The target was a bacterial PEGA domain-containing protein.

Target sequence: MEFFTVSCLRRGRVSVDGLYQGENKTGGTLKVFQCRAGLHDVSLECKIGQKCREMTQRVLISGTNAIVPLVIGFVCEVQDGSDLERH

Starting nanobody, numbered sequentially along the chain: QVQLQESGGGLVAAGGSLRLSCAASGNISSIILVGWYRQAPGKERELVASILRDGITAYADSVKGRFTISRDNAKNTVYLAMASLKPEDTAVYYCAAGRAKQFVLNRLRESDFDYWGQGTQVTVSS

Structure prediction before any mutation:
């Protein structure tokens, strides 16, 4: 049984291998998630205004415990119009 | 471009304290991750502490309980407060900053950092 948290500036919905697991934090406190050891797709879906953004990180999750979980980080932010500069 | 400038290094007796500063300038709004590395003579550079923009920190086992990383957003400065210093803490200390959008905080690699300072020497005498 492995343990991880999902760190982001924003609150969001966490999925592991496509299955919803809960929000990454409540009141600034990160939720500790559990999974089997191995390679997992960890996703965070967050909202920025009316927009949904989902990011996925493939992570080898092993050698963890509940006191020192693996900390999986995402940046979930709207770009300052840089995506729209493509013509 | 981001420039990082370390300061606060020097010579200190064992058991003493120092506070290192890392001042960031330039296009700093995209910085998510700041870390302090150190490199002793003849050794590989090692990460000793890191801090995310949301305040989550991590430390190497060798410094846990003695070192504290923090930041002052108003000054765009990250600090490393070092207490109970030992001769084995002698090294050049580097500040590093990353824009990485995906990372594993307690398995950070040097490639997760885009910008590096020039380093500041810390020498702990016995």
């Amino acid at each position: 049984m492995e343990f991880f948290t999902v760190s982001c500036l924003r609150r969001g919905r966490v999925s592991v291998d496509g299955l919803y697991q809960g929000e990454n934090k409540t009141g600034g406190t990160l939720k500790v998630f559990q999974c089997r050891a191995g390679l997992h797709d960890v996703s965070l879906e967050c909202k920025i205004g009316q927009k949904c953004r989902e990011m996925t990180q493939r992570v080898l999750i092993s050698g963890t415990n509940a006191i020192v979980p693996l900390v999986i980080g995402f940046v979930c932010e709207v770009q300052d119009g840089s995506d729209l500069e493509r013509h | 471009q981001v420039q990082l400038q370390e300061s606060g290094g020097g010579l200190v007796a064992a058991g003493g304290s120092l506070r290192l500063s890392c001042a960031a300038s330039g296009n700093i709004s995209s910085i998510i991750l700041v870390g302090w590395y150190r490199q002793a003579p003849g050794k590989e550079r090692e990460l000793v502490a890191s801090i995310l923009r949301d305040g989550i920190t991590a430390y190497a086992d060798s410094v846990k309980g003695r070192f504290t990383i923090s930041r002052d957003n108003a000054k765009n400065t990250v600090y490393l407060a070092m207490a109970s210093l030992k001769p084995e803490d002698t090294a050049v200390y580097y500040c590093a900053a990353g824009r990485a959008k995906q990372f594993v905080l307690n398995r950070l690699r040097e490639s997760d950092f885009d910008y590096w300072g020039q380093g500041t020497q810390v020498t702990v005498s016995s």

All structures and outcomes described here were computed, and no binding was tested experimentally.

## Candidate 1: K101R

K101, in the binder's CDR3, lay against target V75, shared a backbone hydrogen bond with it and formed a salt bridge with target E77. Swapping it for arginine was computed to be favorable. R101 kept the hydrogen bond and salt bridge, though not the packing on V75. Its broad guanidinium group may pair better with the E77 carboxylate. This candidate became the template, the best design so far and the basis for further swaps.

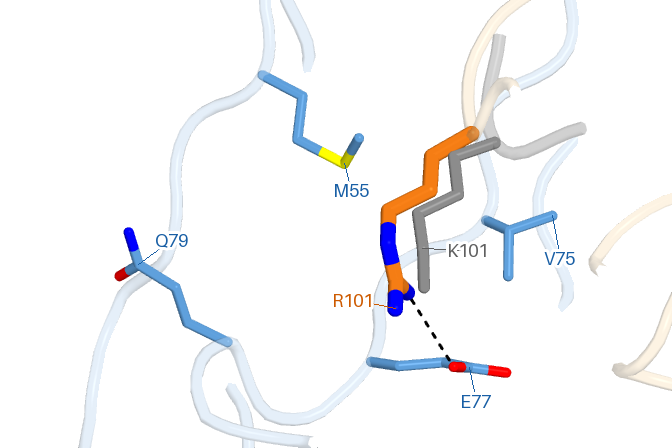
K101R near target V75 and E77, with the old side chain in gray, the new one in orange and target residues in blue. The close-ups each come from a single predicted structure, whose polar contacts are dashed; a bond that most other predictions lack is treated as absent in the text.

## Candidate 2: R101Y

Tyrosine replaced the binder's R101, which bonded to the backbone of target V75 and paired with E77. The candidate came out behind in the prediction, and arginine stayed. Y101 retained the backbone bond and rested on V75 but could not form the salt bridge, suggesting that positive charge mattered more here than added packing.

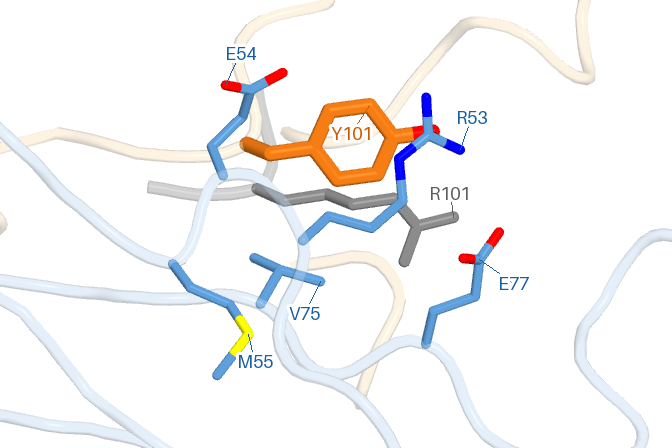
R101Y with target M55, V75 and E77.

## Candidate 3: F103Y

F103 of CDR3 hydrogen-bonded through its backbone to target Q57 and G73, and packed against G73 and V75. Adding a hydroxyl to its ring was computed to be strongly unfavorable, and the template was unchanged. The model could not place this nanobody reliably on the target. The hydroxyl may have been hard to accommodate in this template, but no contacts were available to confirm that.

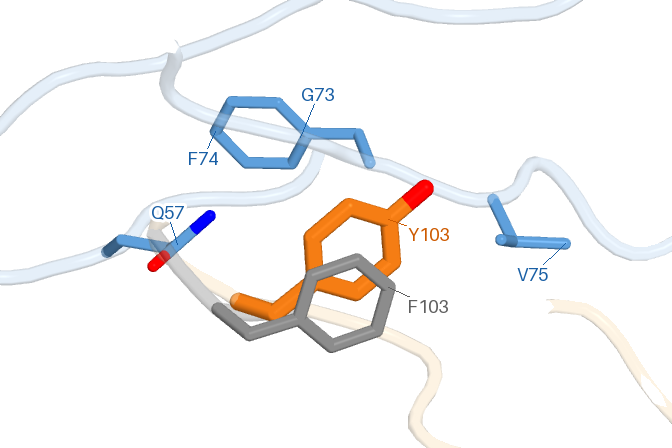
F103Y beside target Q57, G73, F74 and V75.

## Candidate 4: L105S

Serine was tried at L105, a CDR3 residue that shared a backbone hydrogen bond with target V71 and covered V71 and G73. This swap was expected to hurt considerably and was dropped. No dependable binding pose emerged. Serine can make the same backbone bond, so the likelier problem was the loss of leucine's nonpolar cover over the target strand.

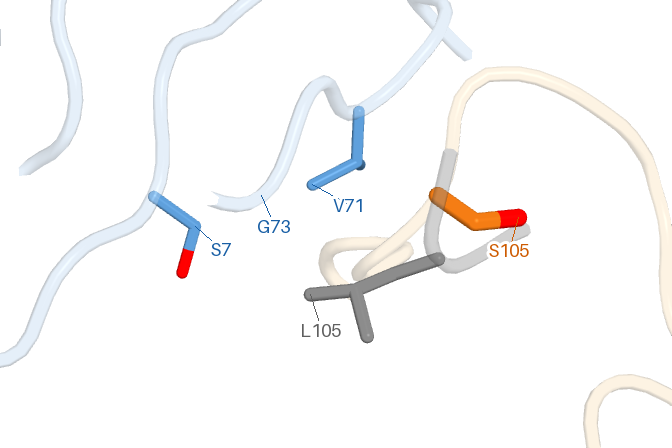
L105S with target S7, V71 and G73.

## Candidate 5: N106Y

The binder's N106, also in CDR3, hydrogen-bonded to the backbone of target P69 and V71 and nestled against L70 and V71. With tyrosine there, the candidate fell far behind in the prediction, so asparagine was retained. The complex could not be modelled with confidence. A short amide can both donate and accept hydrogen bonds close to a backbone, a geometry that a large ring probably could not reproduce.

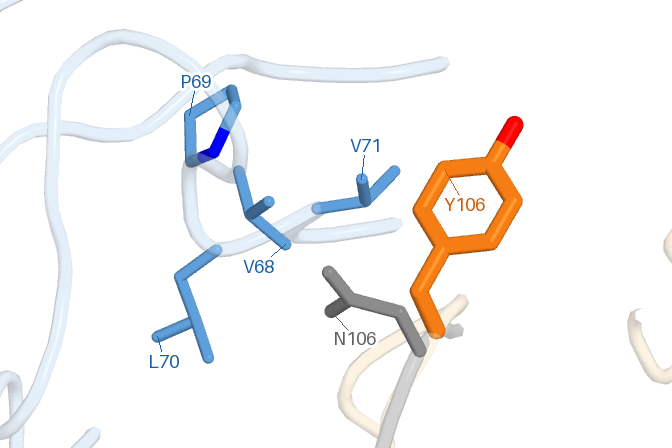
N106Y overlaid on the template's pose, near target P69, L70 and V71.

## Candidate 6: N106R

Arginine was next substituted for the same N106, with its bonds to the backbone of target P69 and V71. The computed effect was strongly unfavorable, and the swap was set aside. The binding pose was again uncertain. Arginine is a good hydrogen bond donor, but it is much longer than asparagine and its side chain is no acceptor, so polarity alone appeared insufficient.

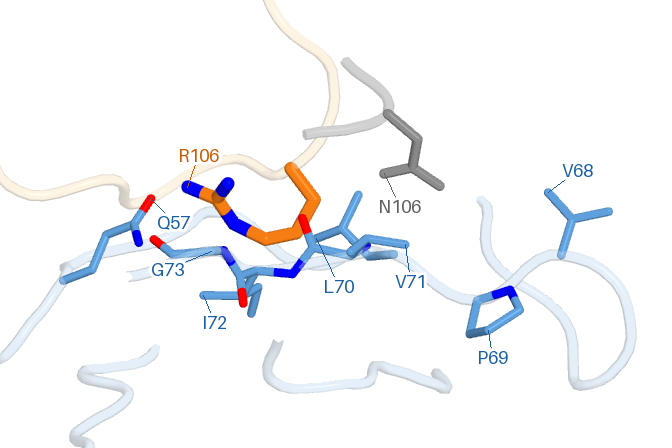
N106R overlaid on the template's pose, near target P69, L70, V71 and I72.

## Candidate 7: F103G

This swap removed the side chain of the binder's F103, which contacted target G73 and V75 while its backbone bonded to Q57 and G73. It was expected to hurt badly, and phenylalanine remained. The prediction offered no convincing arrangement of the complex. Target G73 has no side chain, leaving a flat patch that a ring can cover. Glycine in the binder presumably left that patch bare and also loosened the loop.

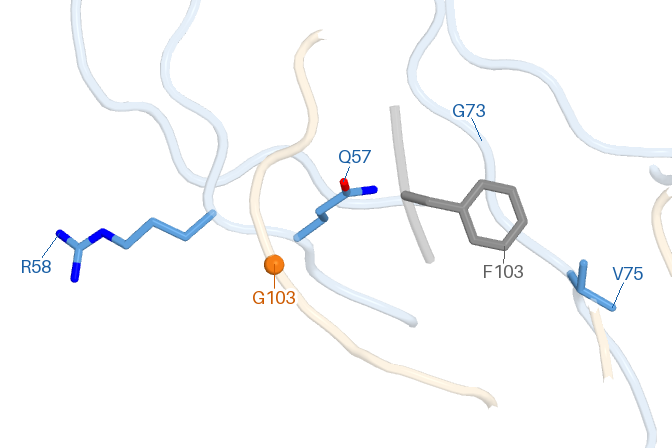
F103G overlaid on the template's pose, with target Q57, G73 and V75.

## Candidate 8: Q102Y

Q102 of CDR3, which hydrogen-bonded to the backbone of target T56 and lay against Q57 and F74, was changed to tyrosine. The candidate came out well behind in the prediction and was not kept. Its placement on the target was unreliable. Although F74 might seem a natural aromatic partner, the site may have needed glutamine's slimmer, more flexible side chain.

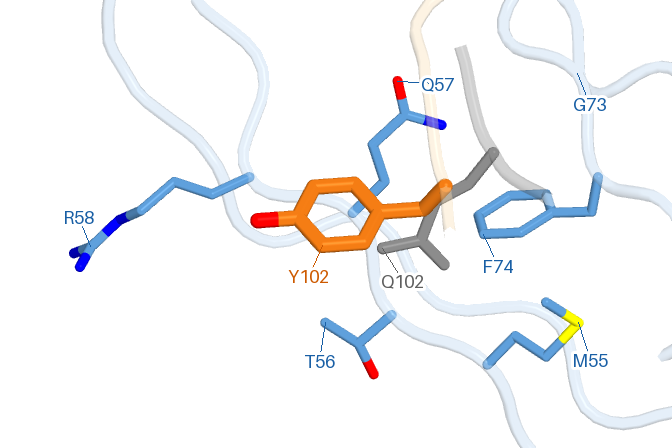
Q102Y overlaid on the template's pose, among target T56, Q57 and F74.

## Candidate 9: L52N

In the binder's CDR2, L52 touched target V75. Its replacement by asparagine came out ahead in the prediction and entered the template. N52 hydrogen-bonded to target S7 instead. Nearby, binder D54 gained hydrogen bonds to S7 and the C8 backbone and came to rest against C8, while binder L105 lost contact with target G73. A small polar residue seemed to suit the S7 hydroxyl and may have let CDR2 settle closer to the target.

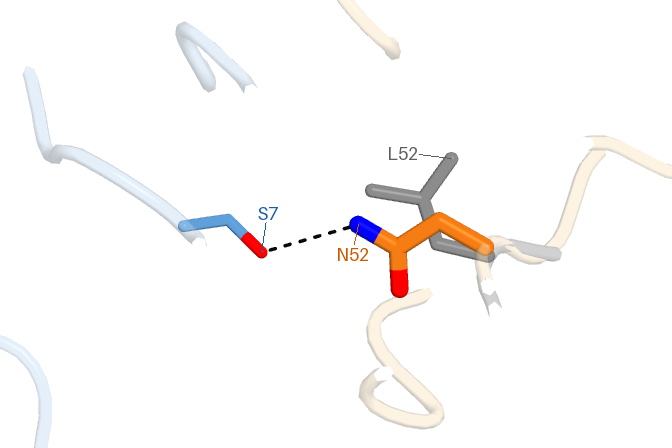
L52N near target S7, with the earlier binder superimposed on the candidate's pose.

## Candidate 10: R107T

Threonine took the place of CDR3 residue R107, which hydrogen-bonded to the backbone of target L60 and S62 and lay along L70. This was computed to be highly unfavorable, and the template kept arginine. No trustworthy pose was obtained. Threonine was probably too short to cross L70 and reach the backbone carbonyls beyond it.

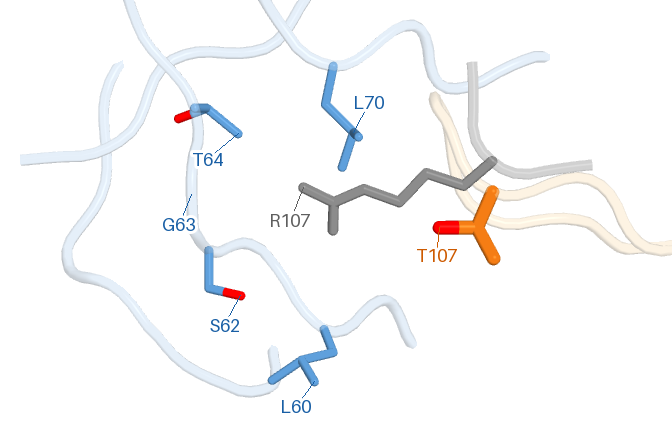
R107T overlaid on the template's pose, with target L60, S62 and L70.

## Candidate 11: F103Y

F103Y was revisited in the template carrying N52, where binder F103 still bonded to target Q57 and G73 and covered G73, but no longer touched V75. This time the swap was expected to help, and it was adopted. Y103 made the same contacts as phenylalanine, so they did not explain the gain. Since only L52N distinguished this candidate from candidate 3, the smaller, polar residue at 52 may have made room for the hydroxyl.

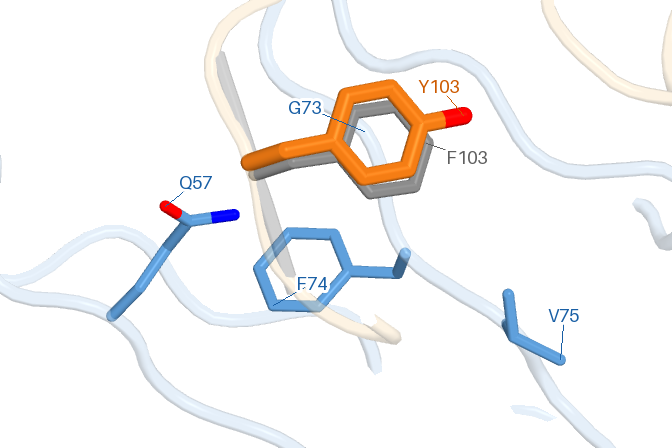
F103Y in the N52 background, beside target Q57, G73, F74 and V75.

## Candidate 12: R53L

The binder's R53, in CDR2, formed a salt bridge with target E77. Exchanging it for leucine was computed to be favorable, and L53 was carried forward. The salt bridge gave way to packing on target L9. Binder R101 also drew against E77, while binder D54 lost its hydrogen bonds to target S7 and C8. With R101 already pairing with E77, a compact hydrophobic contact was apparently worth more than another positive charge.

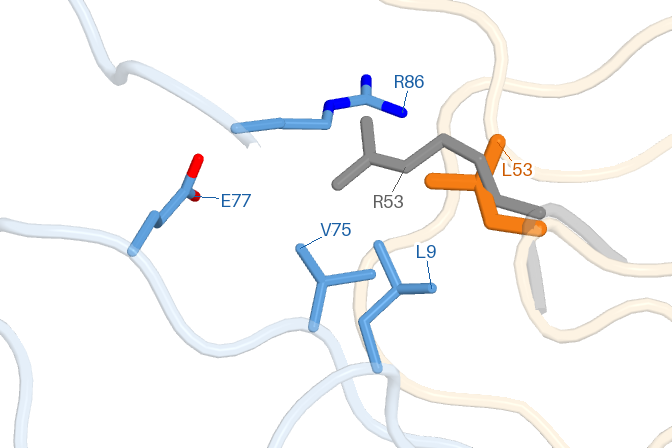
R53L with target L9, V75 and E77.

## Candidate 13: D54N

D54 of CDR2 now sat against target C8 and L9 and formed a salt bridge with K25. Neutralizing it to asparagine put the candidate behind in the prediction, so aspartate stayed. N54 hydrogen-bonded to target S7 and the C8 backbone and still touched L9, but the salt bridge was gone, as was the packing of binder N106 on target V71. The new hydrogen bonds seemingly did not make up for the lost charge pair.

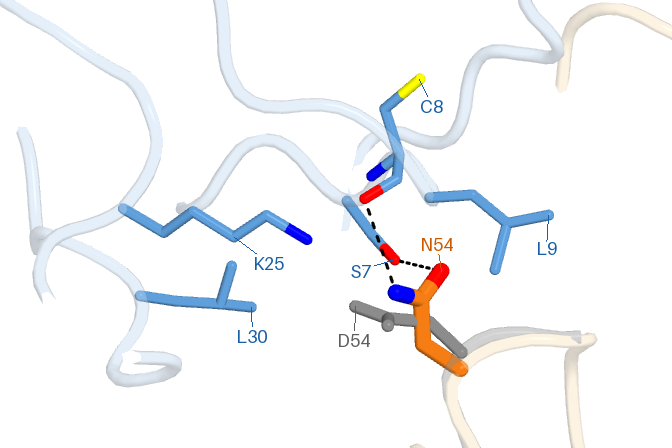
D54N among target S7, C8, L9 and K25.

## Candidate 14: N106R

N106R was tried in the updated template, where binder N106 still bonded to the backbone of target P69 and V71 and contacted L70 and V71. As before, it was expected to hurt severely and was discarded. The model settled on no credible pose. The intervening swaps had not made arginine acceptable, consistent with a local need for a short amide.

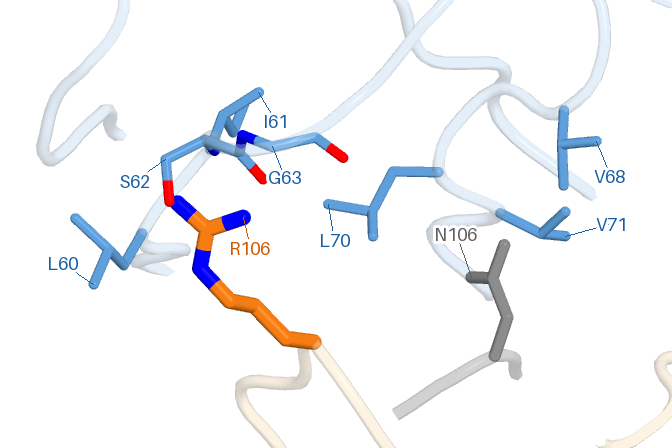
N106R overlaid on the updated template's pose, near target V68, L70 and V71.

## Candidate 15: N52Y

Tyrosine was introduced at the binder's N52, the CDR2 residue hydrogen-bonded to target S7. The prediction placed this candidate far behind, and N52 was kept. The nanobody had no well-defined position on the target. Tyrosine can also hydrogen-bond, but its bulk may have crowded the site, which would fit the earlier preference for asparagine over leucine.

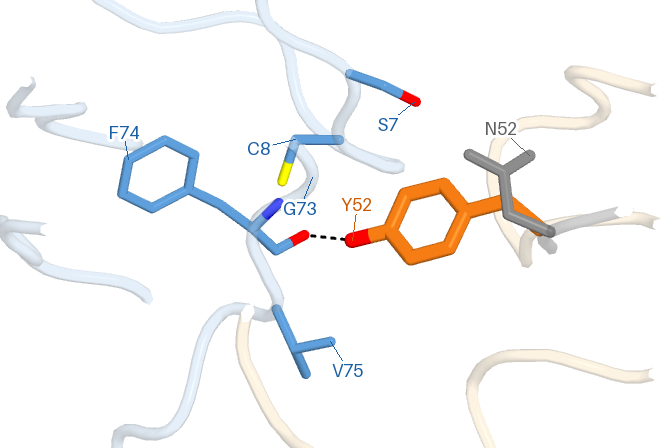
N52Y with target S7, C8, G73 and V75.

## Candidate 16: L53F

The binder's L53, resting on target L9, was enlarged to phenylalanine. The swap was computed to be unfavorable, leaving leucine in the template. F53 touched target C8 as well as L9, so a loss of contact did not account for the result. The rigid ring may simply have fitted this loop less comfortably than leucine.

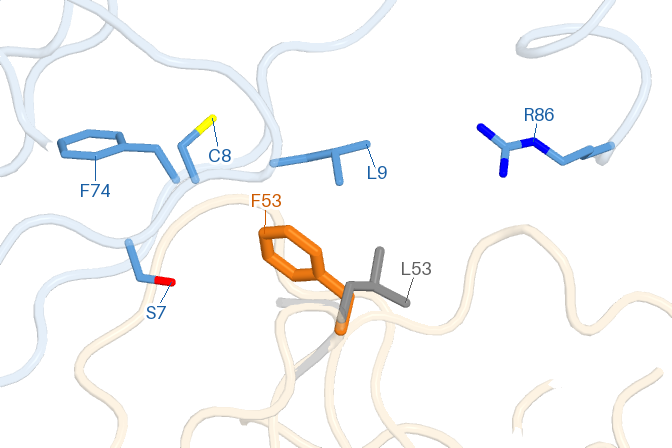
L53F near target C8, L9 and F74.

## Candidate 17: V104M

V104 of CDR3, which packed against target V59 and L70, was replaced with methionine. This was expected to hurt substantially and was not adopted. The resulting complex was too uncertain to interpret. Both residues are hydrophobic, so shape was the likely issue: valine is compact and favors an extended backbone, whereas methionine may have overfilled the space.

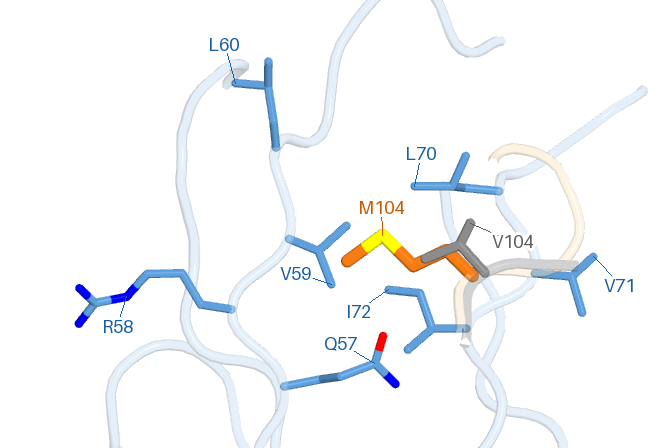
V104M overlaid on the template's pose, with target V59, L70 and I72.

## Candidate 18: Y103T

Threonine replaced the binder's Y103, which covered target G73 and bonded through its backbone to Q57 and G73. The candidate came out far behind in the prediction, and tyrosine remained. T103 kept only the backbone bond to G73. Binder L105 came into contact with G73, but binder I56 lost its packing on target L30, and R101 its packing on V75 and E77. As with glycine, removing the ring appeared to undermine the wider interface.

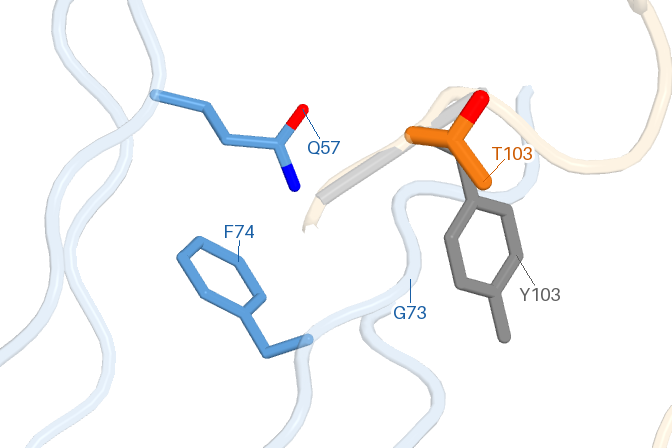
Y103T beside target Q57, G73 and F74.

## The resulting design

Candidate 12 was the best overall, carrying K101R, L52N, F103Y and R53L. It came out far ahead of the starting nanobody in the prediction, and its interface was modelled with confidence.

Final sequence: QVQLQESGGGLVAAGGSLRLSCAASGNISSIILVGWYRQAPGKERELVASINLDGITAYADSVKGRFTISRDNAKNTVYLAMASLKPEDTAVYYCAAGRARQYVLNRLRESDFDYWGQGTQVTVSS

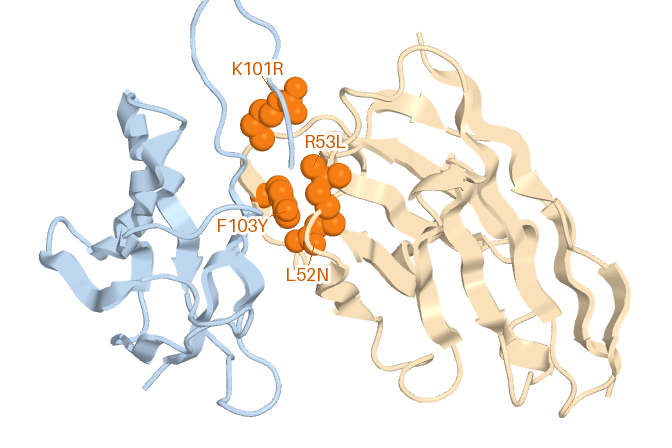
The whole final complex, with the target in pale blue, the binder in pale orange and side chains that differ from the start as orange spheres.

## What the predictions favored

The predictions favored an extended CDR3 running alongside a target strand, with binder positions 101, 103 and 105 making backbone hydrogen bonds to V75, G73 and V71. Position 101 needed a positive charge for target E77, preferably arginine. Position 103 needed an aromatic ring over G73, with tyrosine preferred only once N52 was present. Compact V104 suited target V59 and L70, and hydrophobic L105 suited V71. Q102 against target Q57 and F74, N106 at the P69 and V71 backbone, and R107 reaching L60 and S62 were each best left alone among the swaps tried.

In CDR2, the predictions favored a small polar residue at 52 for target S7, leucine at 53 for L9 and a negative charge at 54 for K25. Binder I32 touched target V75, and I56 touched L30 and V71, but neither was varied.

The changes to avoid were extra bulk at binder positions 52, 102, 104 and 106, a ring in place of L53, small residues at 103, 105 and 107, and loss of charge at 54 or 101. Added contacts alone did not ensure better predicted binding, and the preference at one position could depend on the residue at another.